# Changing a minibinder against ribosomal protein eL22

The target is the large ribosomal subunit protein eL22 from Carpediemonas membranifera.

Target sequence: MSKATKFVVDCMQPIRDEIFEISDFHQYLIEHFKVGKNGKAGQLGDDVTIKMEKYSVIIVSKDAFAKRYLKYLAAKFLKKNDLRDYLRIVANAKNSYQLRYYSVDEETEEQE

Starting binder sequence: SEEEEERMEKLKKRLRRLIKLKKRVGKAIKKKMKEIEEGEGDEETEEHLKQLLDIYPKIKRKAREVVEEMEELEQ

Here is the predicted structure of the unmutated complex.
């Protein structure tokens, strides 16, 4: 049986608020995801598939990659769109991240 | 100079993005306030509104900072 691992980035709150389009995030990941040691951005091959759902982007990978790499790409997307100061990326499960607004009482820790 | 023109163009693009973001957050605020007025609000809705109300003035302040930087570049 093929051993593919599923990773999720849940963007429900900002997407419902129409802060950005899920298709823009999906396209960003397709263009910037590097597969493997010698991979180039935008060349996923057969080992990685990036799917789009209404509120989430899903990465299905036969290739091993660090979960933190996905956080890094999501953070860069947010920075490119001037969203980094308002949205944080939280690990909410083993293979999942969630985009959340900073709490009212929480200081912004990741700045430009 | 060419360097000043490049910098001005980057600032203009950033300003346009911040203005758009401000509009989107403002729209989300109005929507959440309407939900609460109509009795649809729960604890999660109220927390979400508080987060957006906190963010809105921060976006406005950042946009003002970009405008000030553009004004300084023109001097």
């Amino acid at each position: 049986m093929s051993k593919a691992t599923k990773f999720v980035v849940d963007c429900m709150q900002p997407i419902r608020d129409e802060i950005f389009e899920i298709s823009d995030f999906h396209q960003y990941l397709i263009e910037h995801f590097k597969v493997g040691k010698n991979g180039k951005a935008g060349q996923l091959g057969d080992d990685v598939t990036i799917k789009m759902e209404k509120y989430s982007v899903i990465i299905v990978s036969k290739d091993a990659f660090a979960k933190r790499y996905l956080k890094y790409l999501a953070a860069k997307f947010l920075k490119k769109n001037d969203l980094r100061d308002y949205l944080r990326i939280v690990a909410n499960a083993k293979n999942s991240y969630q985009l959340r607004y900073y709490s009212v009482d929480e200081e912004t820790e990741e700045q430009e | 100079s060419e360097e000043e023109e490049e910098r001005m163009e980057k600032l203009k693009k950033r300003l346009r993005r911040l203005i758009k973001l401000k509009k989107r957050v403002g729209k989300a605020i109005k929507k959440k306030m309407k939900e609460i007025e109509e009795g649809e609000g729960d604890e999660e809705t109220e927390e979400h509104l508080k987060q957006l109300l906190d963010i809105y003035p921060k976006i406005k302040r950042k946009a003002r900072e970009v405008v000030e930087e553009m004004e300084e570049l023109e001097q």

All structures and outcomes here are computed predictions, and none has been confirmed by experiment.

## 1. R17Q/L52M

Q: In the starting binder, Arg17 on helix 1 forms a salt bridge with target Asp82, and Leu52 on helix 2 rests against target Tyr101. How does R17Q/L52M compare?

A: It ranks far worse, and the parent sequence is kept. The variant cannot be placed reliably on the target, so its contacts are unknown. Neutral glutamine cannot replace a charge pair, a plausible cost, but the more flexible methionine may also contribute.

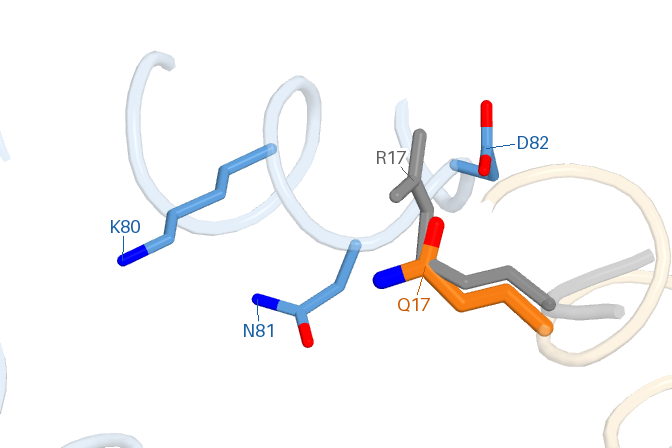
R17Q is shown with target Lys80, Asn81 and Asp82, the old side chain in gray, the new in orange and the target residues in blue. These views use one predicted model apiece and draw its polar contacts as dashes; the discussion ignores those that don't recur across predictions.

## 2. L21I/Q51E

Q: Binder Leu21, on helix 1, lies against target Leu83 and Tyr86, while Gln51, on helix 2, meets target Tyr101. What does L21I/Q51E do?

A: The modelled interaction gets much weaker, and neither change is retained. No dependable binding arrangement emerges. Isoleucine branches closer to the backbone and may fit this hydrophobic patch poorly, or glutamate's charge may be unwelcome beside the aromatic ring.

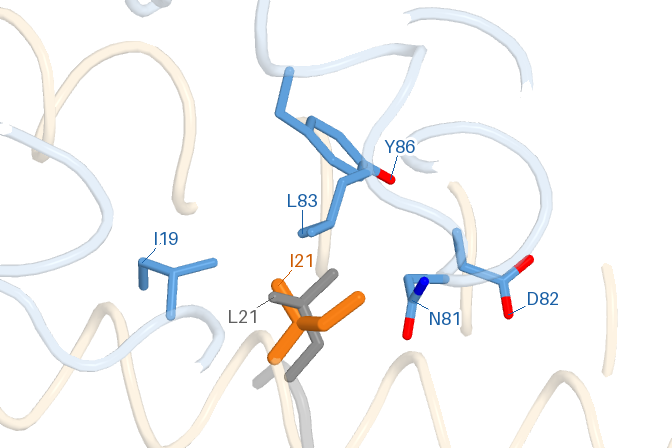
L21I is shown with target Ile19, Asp82, Leu83 and Tyr86.

## 3. R17H/L21F

Q: R17H/L21F puts rings in place of the arginine paired with target Asp82 and the leucine touching target Leu83 and Tyr86. Where does it rank?

A: It ranks far worse than the parent sequence, which stays. The binder's placement is uncertain. Histidine is shorter than arginine and mostly uncharged, and phenylalanine may crowd the space leucine fills. Either could explain the result.

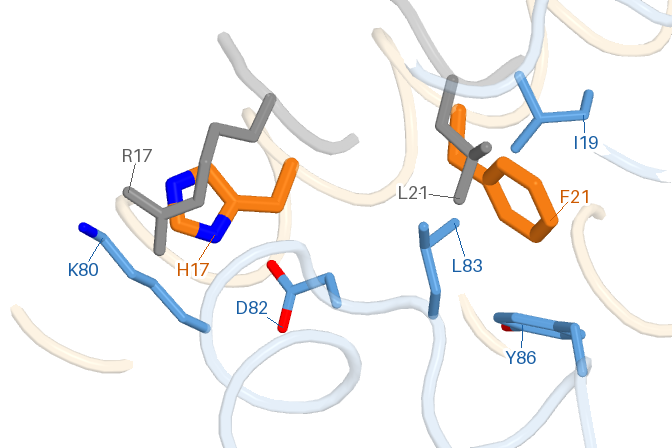
L21F and R17H appear with target Ile19, Lys80, Asp82, Leu83 and Tyr86.

## 4. K31L/D54Q

Q: Binder Lys31, on helix 1, has no lasting contact with the target, and Asp54, on helix 2, leans on target Val104. What follows from K31L/D54Q?

A: The ranking is about the same, so the parent sequence remains. Leu31 finds no steady partner. Gln54 keeps the Val104 contact and hydrogen-bonds to target Glu107, which binder Lys58 also touches. These added contacts near the target's C-terminus seem to be worth little.

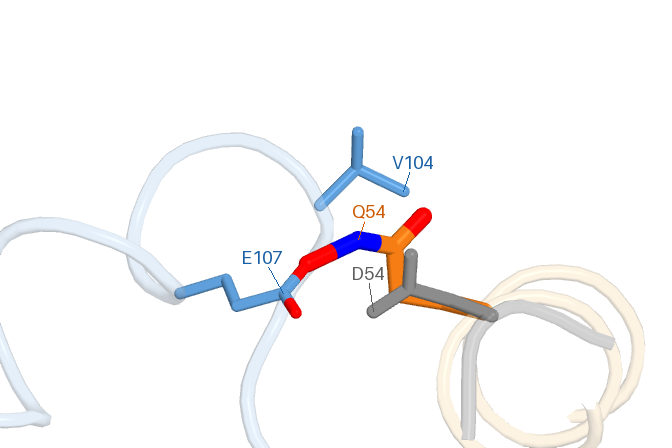
D54Q is shown beside target Val104 and Glu107.

## 5. L18M/V25K

Q: On binder helix 1, Leu18 sits against target Asp82 and Val25 grazes target Ile19. How does L18M/V25K fare?

A: This variant ranks far worse and is set aside. Its position on the target is unresolved. Lysine may bring a long, charged side chain too close to hydrophobic Ile19, though its effect cannot be separated from that of Met18.

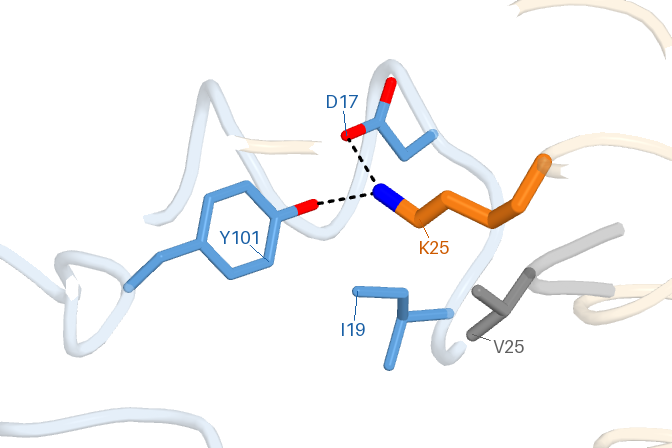
V25K appears with target Asp17, Ile19 and Tyr101.

## 6. A28K

Q: The small Ala28 of binder helix 1 is in contact with target Asp17. What happens with A28K alone?

A: The modelled interaction becomes much weaker, so alanine stays. Although lysine could in principle pair with aspartate, no reliable complex is predicted. Helix 1 probably passes too close to the target here to accommodate a long side chain, even one of complementary charge.

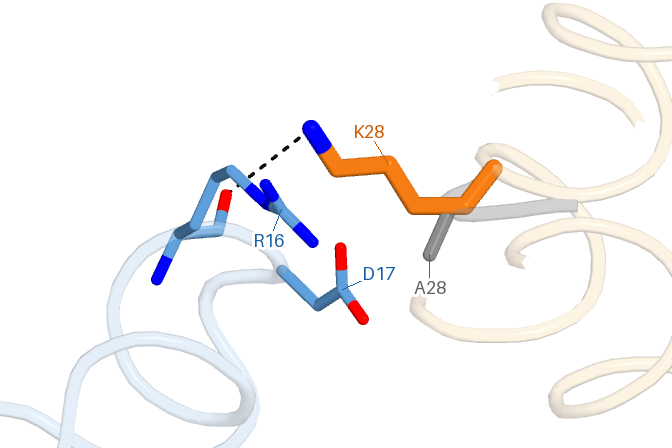
A28K is shown with target Arg16 and Asp17.

## 7. E3P/Q51I

Q: Glu3, at the start of binder helix 1, makes no steady target contact, while Gln51 lies against target Tyr101. What is the effect of E3P/Q51I?

A: The variant ranks better and becomes the parent sequence. Pro3 stays out of the interface, and Ile51 keeps the Tyr101 contact. A hydrophobic side chain plausibly suits the ring better than a polar one, consistent with the glutamate result in variant 2. Neither change is tested alone, however, so proline may share the credit.

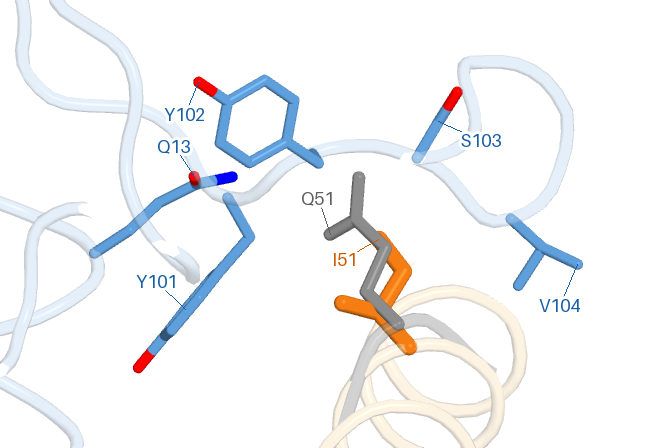
Q51I appears with target Gln13, Tyr101, Tyr102, Ser103 and Val104.

## 8. L52G/K58E

Q: On binder helix 2, Leu52 contacts target Tyr101, and Lys58 only brushes target Tyr86, Glu107 and Thr108. How does L52G/K58E rank?

A: It ranks far worse, and both changes are dropped. There is no trustworthy placement to inspect. Glycine removes a hydrophobic side chain and tends to loosen helices, while glutamate could repel target Glu107. Either or both may matter.

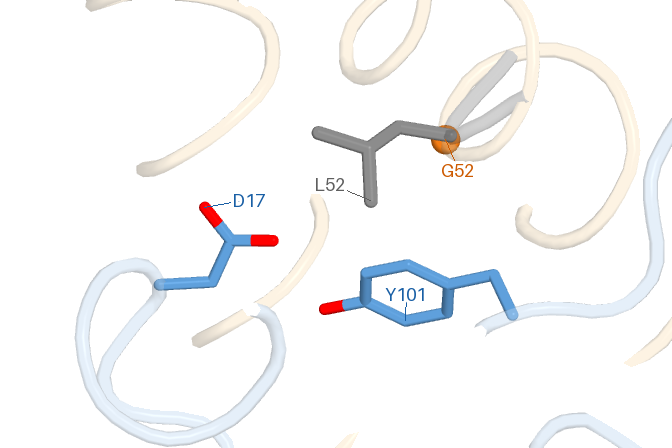
L52G is overlaid on the parent's pose, with target Asp17 and Tyr101.

## 9. R14V/K62R

Q: Binder Arg14, on helix 1, makes a salt bridge to target Asp82. Lys62, on helix 2, just reaches target Asp85 and Tyr86. What does R14V/K62R bring?

A: A much weaker modelled interaction leaves the parent sequence in place. Val14 hardly reaches Asp82, binder Leu18 loses its contact there, and Arg62 only skims Tyr86. Binder Arg17 now touches target Asn81, and binder Lys32 approaches the like-charged target Arg16. The lost salt bridge is a likely cause, though R14V is not isolated.

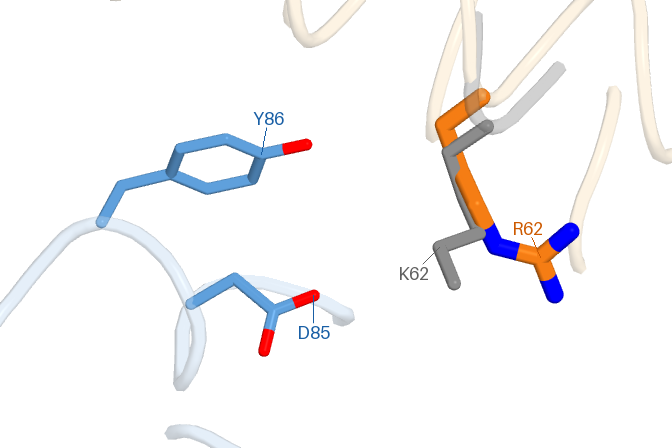
K62R is shown with target Asp85 and Tyr86.

## 10. H48T

Q: His48, on binder helix 2, hydrogen-bonds to target Asp17 and lies against target Tyr101. What comes of H48T?

A: The modelled interaction gets stronger, and H48T joins the parent sequence. Thr48 keeps the Tyr101 contact without the hydrogen bond. Salt bridges appear from binder Lys32 to target Asp17 and from binder Lys62 to target Asp85. Meanwhile, binder Arg24 loses its hydrogen bond to the target's Ile19 backbone, and binder Ile55 leaves Tyr101. The smaller threonine may let the helices settle differently, with the new charge pairs outweighing those losses.

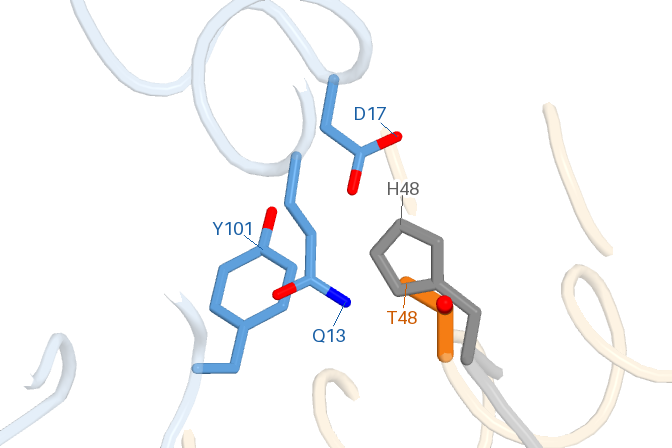
H48T appears with target Gln13, Asp17 and Tyr101.

## 11. K62Q

Q: Binder Lys62 now forms a salt bridge with target Asp85. How does K62Q compare?

A: It ranks about level and is not carried forward. Gln62 hydrogen-bonds to target Asp85 and Tyr86. Binder Lys58 gains contact with Tyr86 and a salt bridge to target Glu107, although binder Asp54 also nears that like-charged glutamate. The gains appear roughly to balance the costs.

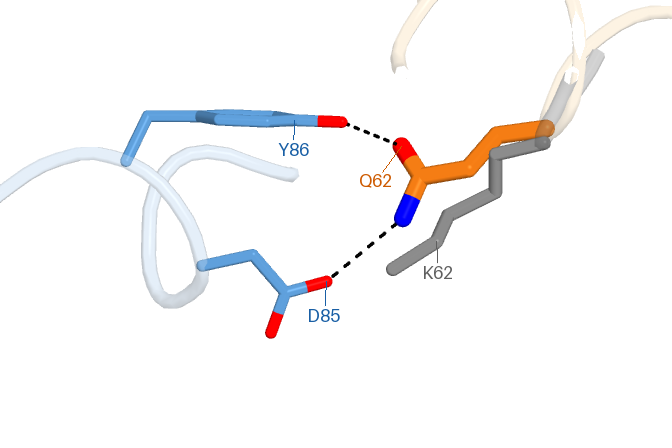
K62Q is shown beside target Asp85 and Tyr86.

## 12. E44L/K62L

Q: On binder helix 2, Glu44 and Lys62 form salt bridges with target Arg16 and Asp85, respectively. What does E44L/K62L do?

A: The variant ranks far worse and is discarded. Leu44 only grazes target Gln13, as Leu62 does target Asp82. Binder Leu21 shifts from target Tyr86 to Asp82, while binder Lys58 picks up Tyr86. Unlike glutamine, leucine offers no side-chain hydrogen bonds in exchange for a salt bridge, so one or both sites probably favor a polar residue.

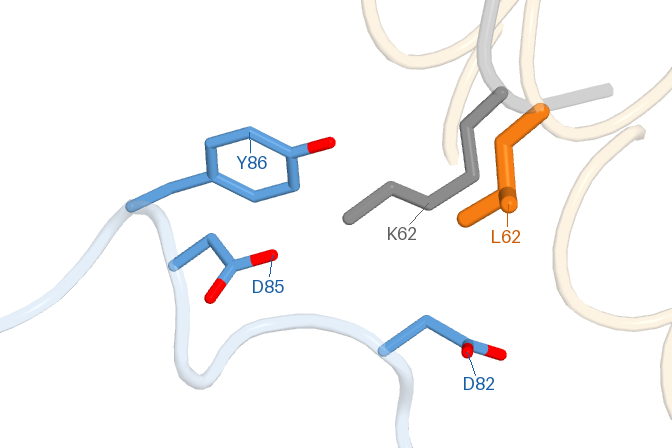
K62L appears with target Asp82, Asp85 and Tyr86.

## 13. K32H/I59A

Q: Binder Lys32, on helix 1, pairs with the charge of target Asp17, and Ile59, on helix 2, rests on target Tyr86. Where does K32H/I59A rank?

A: It ranks about the same, and the parent sequence is unchanged. His32 hydrogen-bonds to Asp17, while Ala59 scarcely meets Tyr86. Binder Ile55 regains target Tyr101, binder Arg24 moves its hydrogen bond from the backbone of target Glu18 to that of Ile19, and binder Asp54 nears target Glu107. These adjustments may offset the smaller side chain, or Ile59 may matter little in this parent.

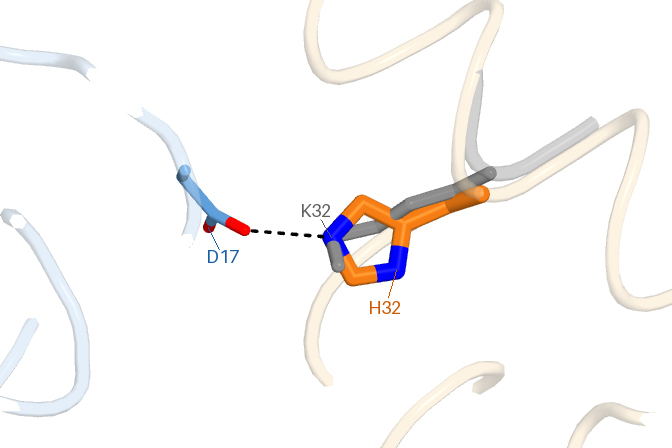
K32H is shown with target Asp17.

## 14. K10R

Q: Lys10, on binder helix 1, has no stable partner on the target. What is the result of K10R?

A: The modelled interaction is essentially unchanged, and lysine stays. Arg10 has no stable partner either, as might be expected for a charge-preserving change outside the interface. A salt bridge appears between binder Lys58 and target Glu107, again without evident benefit.

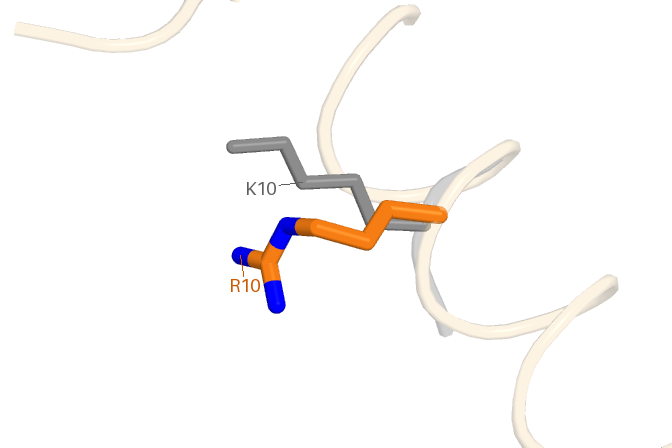
K10R is shown with no target residue near enough to draw.

## 15. I55M/K62Q

Q: On binder helix 2, Ile55 touches target Tyr86 and Lys62 pairs with target Asp85. How does I55M/K62Q fare?

A: It ranks better, and both changes enter the parent sequence. Met55 spans target Tyr86 and Tyr101. Gln62 hydrogen-bonds to Asp85 and Tyr86 and also lies against the latter. Tyr86 further gains contact with binder Lys58 and a hydrogen bond with the backbone of binder Ile59, while binder Arg14 settles against target Asp82.

Because K62Q alone makes little difference, the gain probably requires methionine, either by itself or together with glutamine. Its long, flexible side chain seems suited to reaching both aromatic rings.

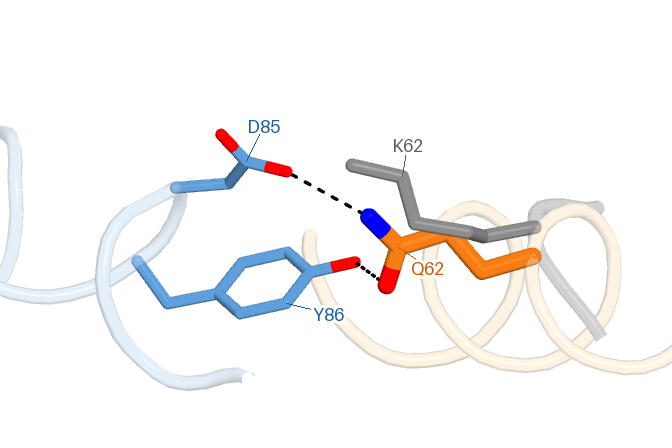
K62Q appears with target Asp85 and Tyr86.

## 16. I59A

Q: Binder Ile59 now meets target Tyr86 through both packing and a backbone hydrogen bond. What happens with I59A alone?

A: The modelled interaction gets much weaker, so isoleucine is retained. Ala59 hardly touches Tyr86, and binder Gln62 no longer lies against it. Binder Lys58 pairs with target Glu107, with the like-charged binder Asp54 close by.

Variant 13 tolerates I59A, but alongside K32H and before I55M/K62Q. The bulk of Ile59 may matter more once Met55 and Gln62 gather around Tyr86.

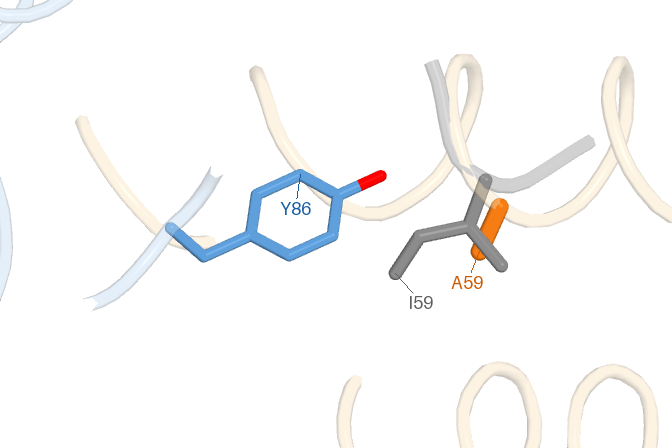
I59A is shown beside target Tyr86.

## 17. K12Y/I59A

Q: Binder Lys12, on helix 1, makes no steady target contact, whereas Ile59 sits against target Tyr86. How does K12Y/I59A compare with the parent sequence?

A: It ranks far worse and is not kept. Tyr12 finds no partner, and Ala59 makes only glancing contact. Packing is lost between binder Gln62 and Tyr86 and between binder Arg14 and target Asp82, and binder Arg24 loses its hydrogen bond to the target's Glu18 backbone. Given variant 16, I59A probably suffices to explain the drop.

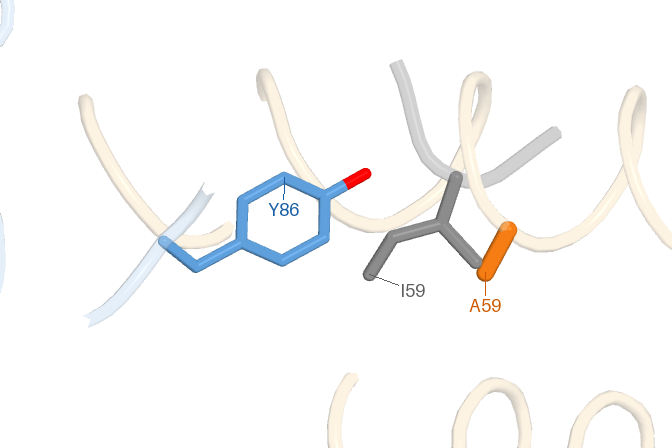
The I59A change of K12Y/I59A appears with target Tyr86.

## 18. I59A/E68R

Q: I59A/E68R shortens the same side chain at target Tyr86 and reverses the charge of Glu68, which lies outside the interface on binder helix 2. What follows?

A: The modelled interaction is much weaker, and the parent sequence stands. Arg68 makes no lasting contact. Ala59 keeps the backbone hydrogen bond, but neither it nor binder Gln62 packs against Tyr86, and binder Leu52 leaves target Tyr101. Binder Asp54 and Lys58 approach target Glu107 as in variant 16. The hydrogen bond apparently cannot make up for the missing packing.

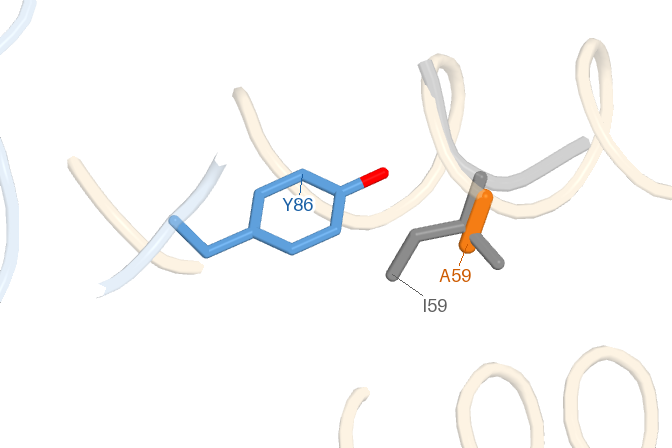
The I59A change of I59A/E68R is shown with target Tyr86.

## What this target wants from a binder

The best design carries E3P/H48T/Q51I/I55M/K62Q. It ranks far better than the starting binder, and its interface is predicted with confidence.

Final binder sequence: SEPEEERMEKLKKRLRRLIKLKKRVGKAIKKKMKEIEEGEGDEETEETLKILLDMYPKIKRQAREVVEEMEELEQ

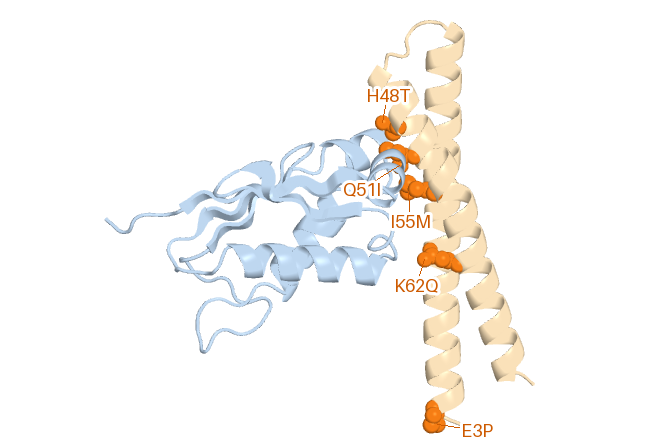
The whole final complex is shown with the target in pale blue, the binder in pale orange and the side chains that differ from the start as orange spheres.

The predictions favor a largely hydrophobic face on binder helix 2 that covers target Tyr101 and Tyr86. Compact Thr48 and nonpolar Ile51 and Leu52 meet Tyr101, Met55 reaches both rings, and Lys58 and Ile59 lie against Tyr86. Polar residues flank this face: binder Glu44 pairs with target Arg16, and binder Gln62 hydrogen-bonds to target Asp85 and Tyr86.

On binder helix 1, they favor positive charges facing the target's acidic residues: Arg14 and Arg17 at target Asp82, Arg24 at target Glu21, and Lys32 at target Asp17. Between these, binder Leu18 rests against Asp82, binder Leu21 covers target Leu83 and Tyr86, and position 28 appears to need a small side chain.

The changes most clearly disfavored are lysine at binder position 28 and, with Met55 and Gln62 present, alanine at 59. Variants that replace binder Arg14, Arg17, Leu18, Leu21 or Leu52, or put leucine at 44 and 62, also rank far worse, though these paired changes leave the individual causes uncertain. Extra contacts with target Glu107 bring no evident predicted gain.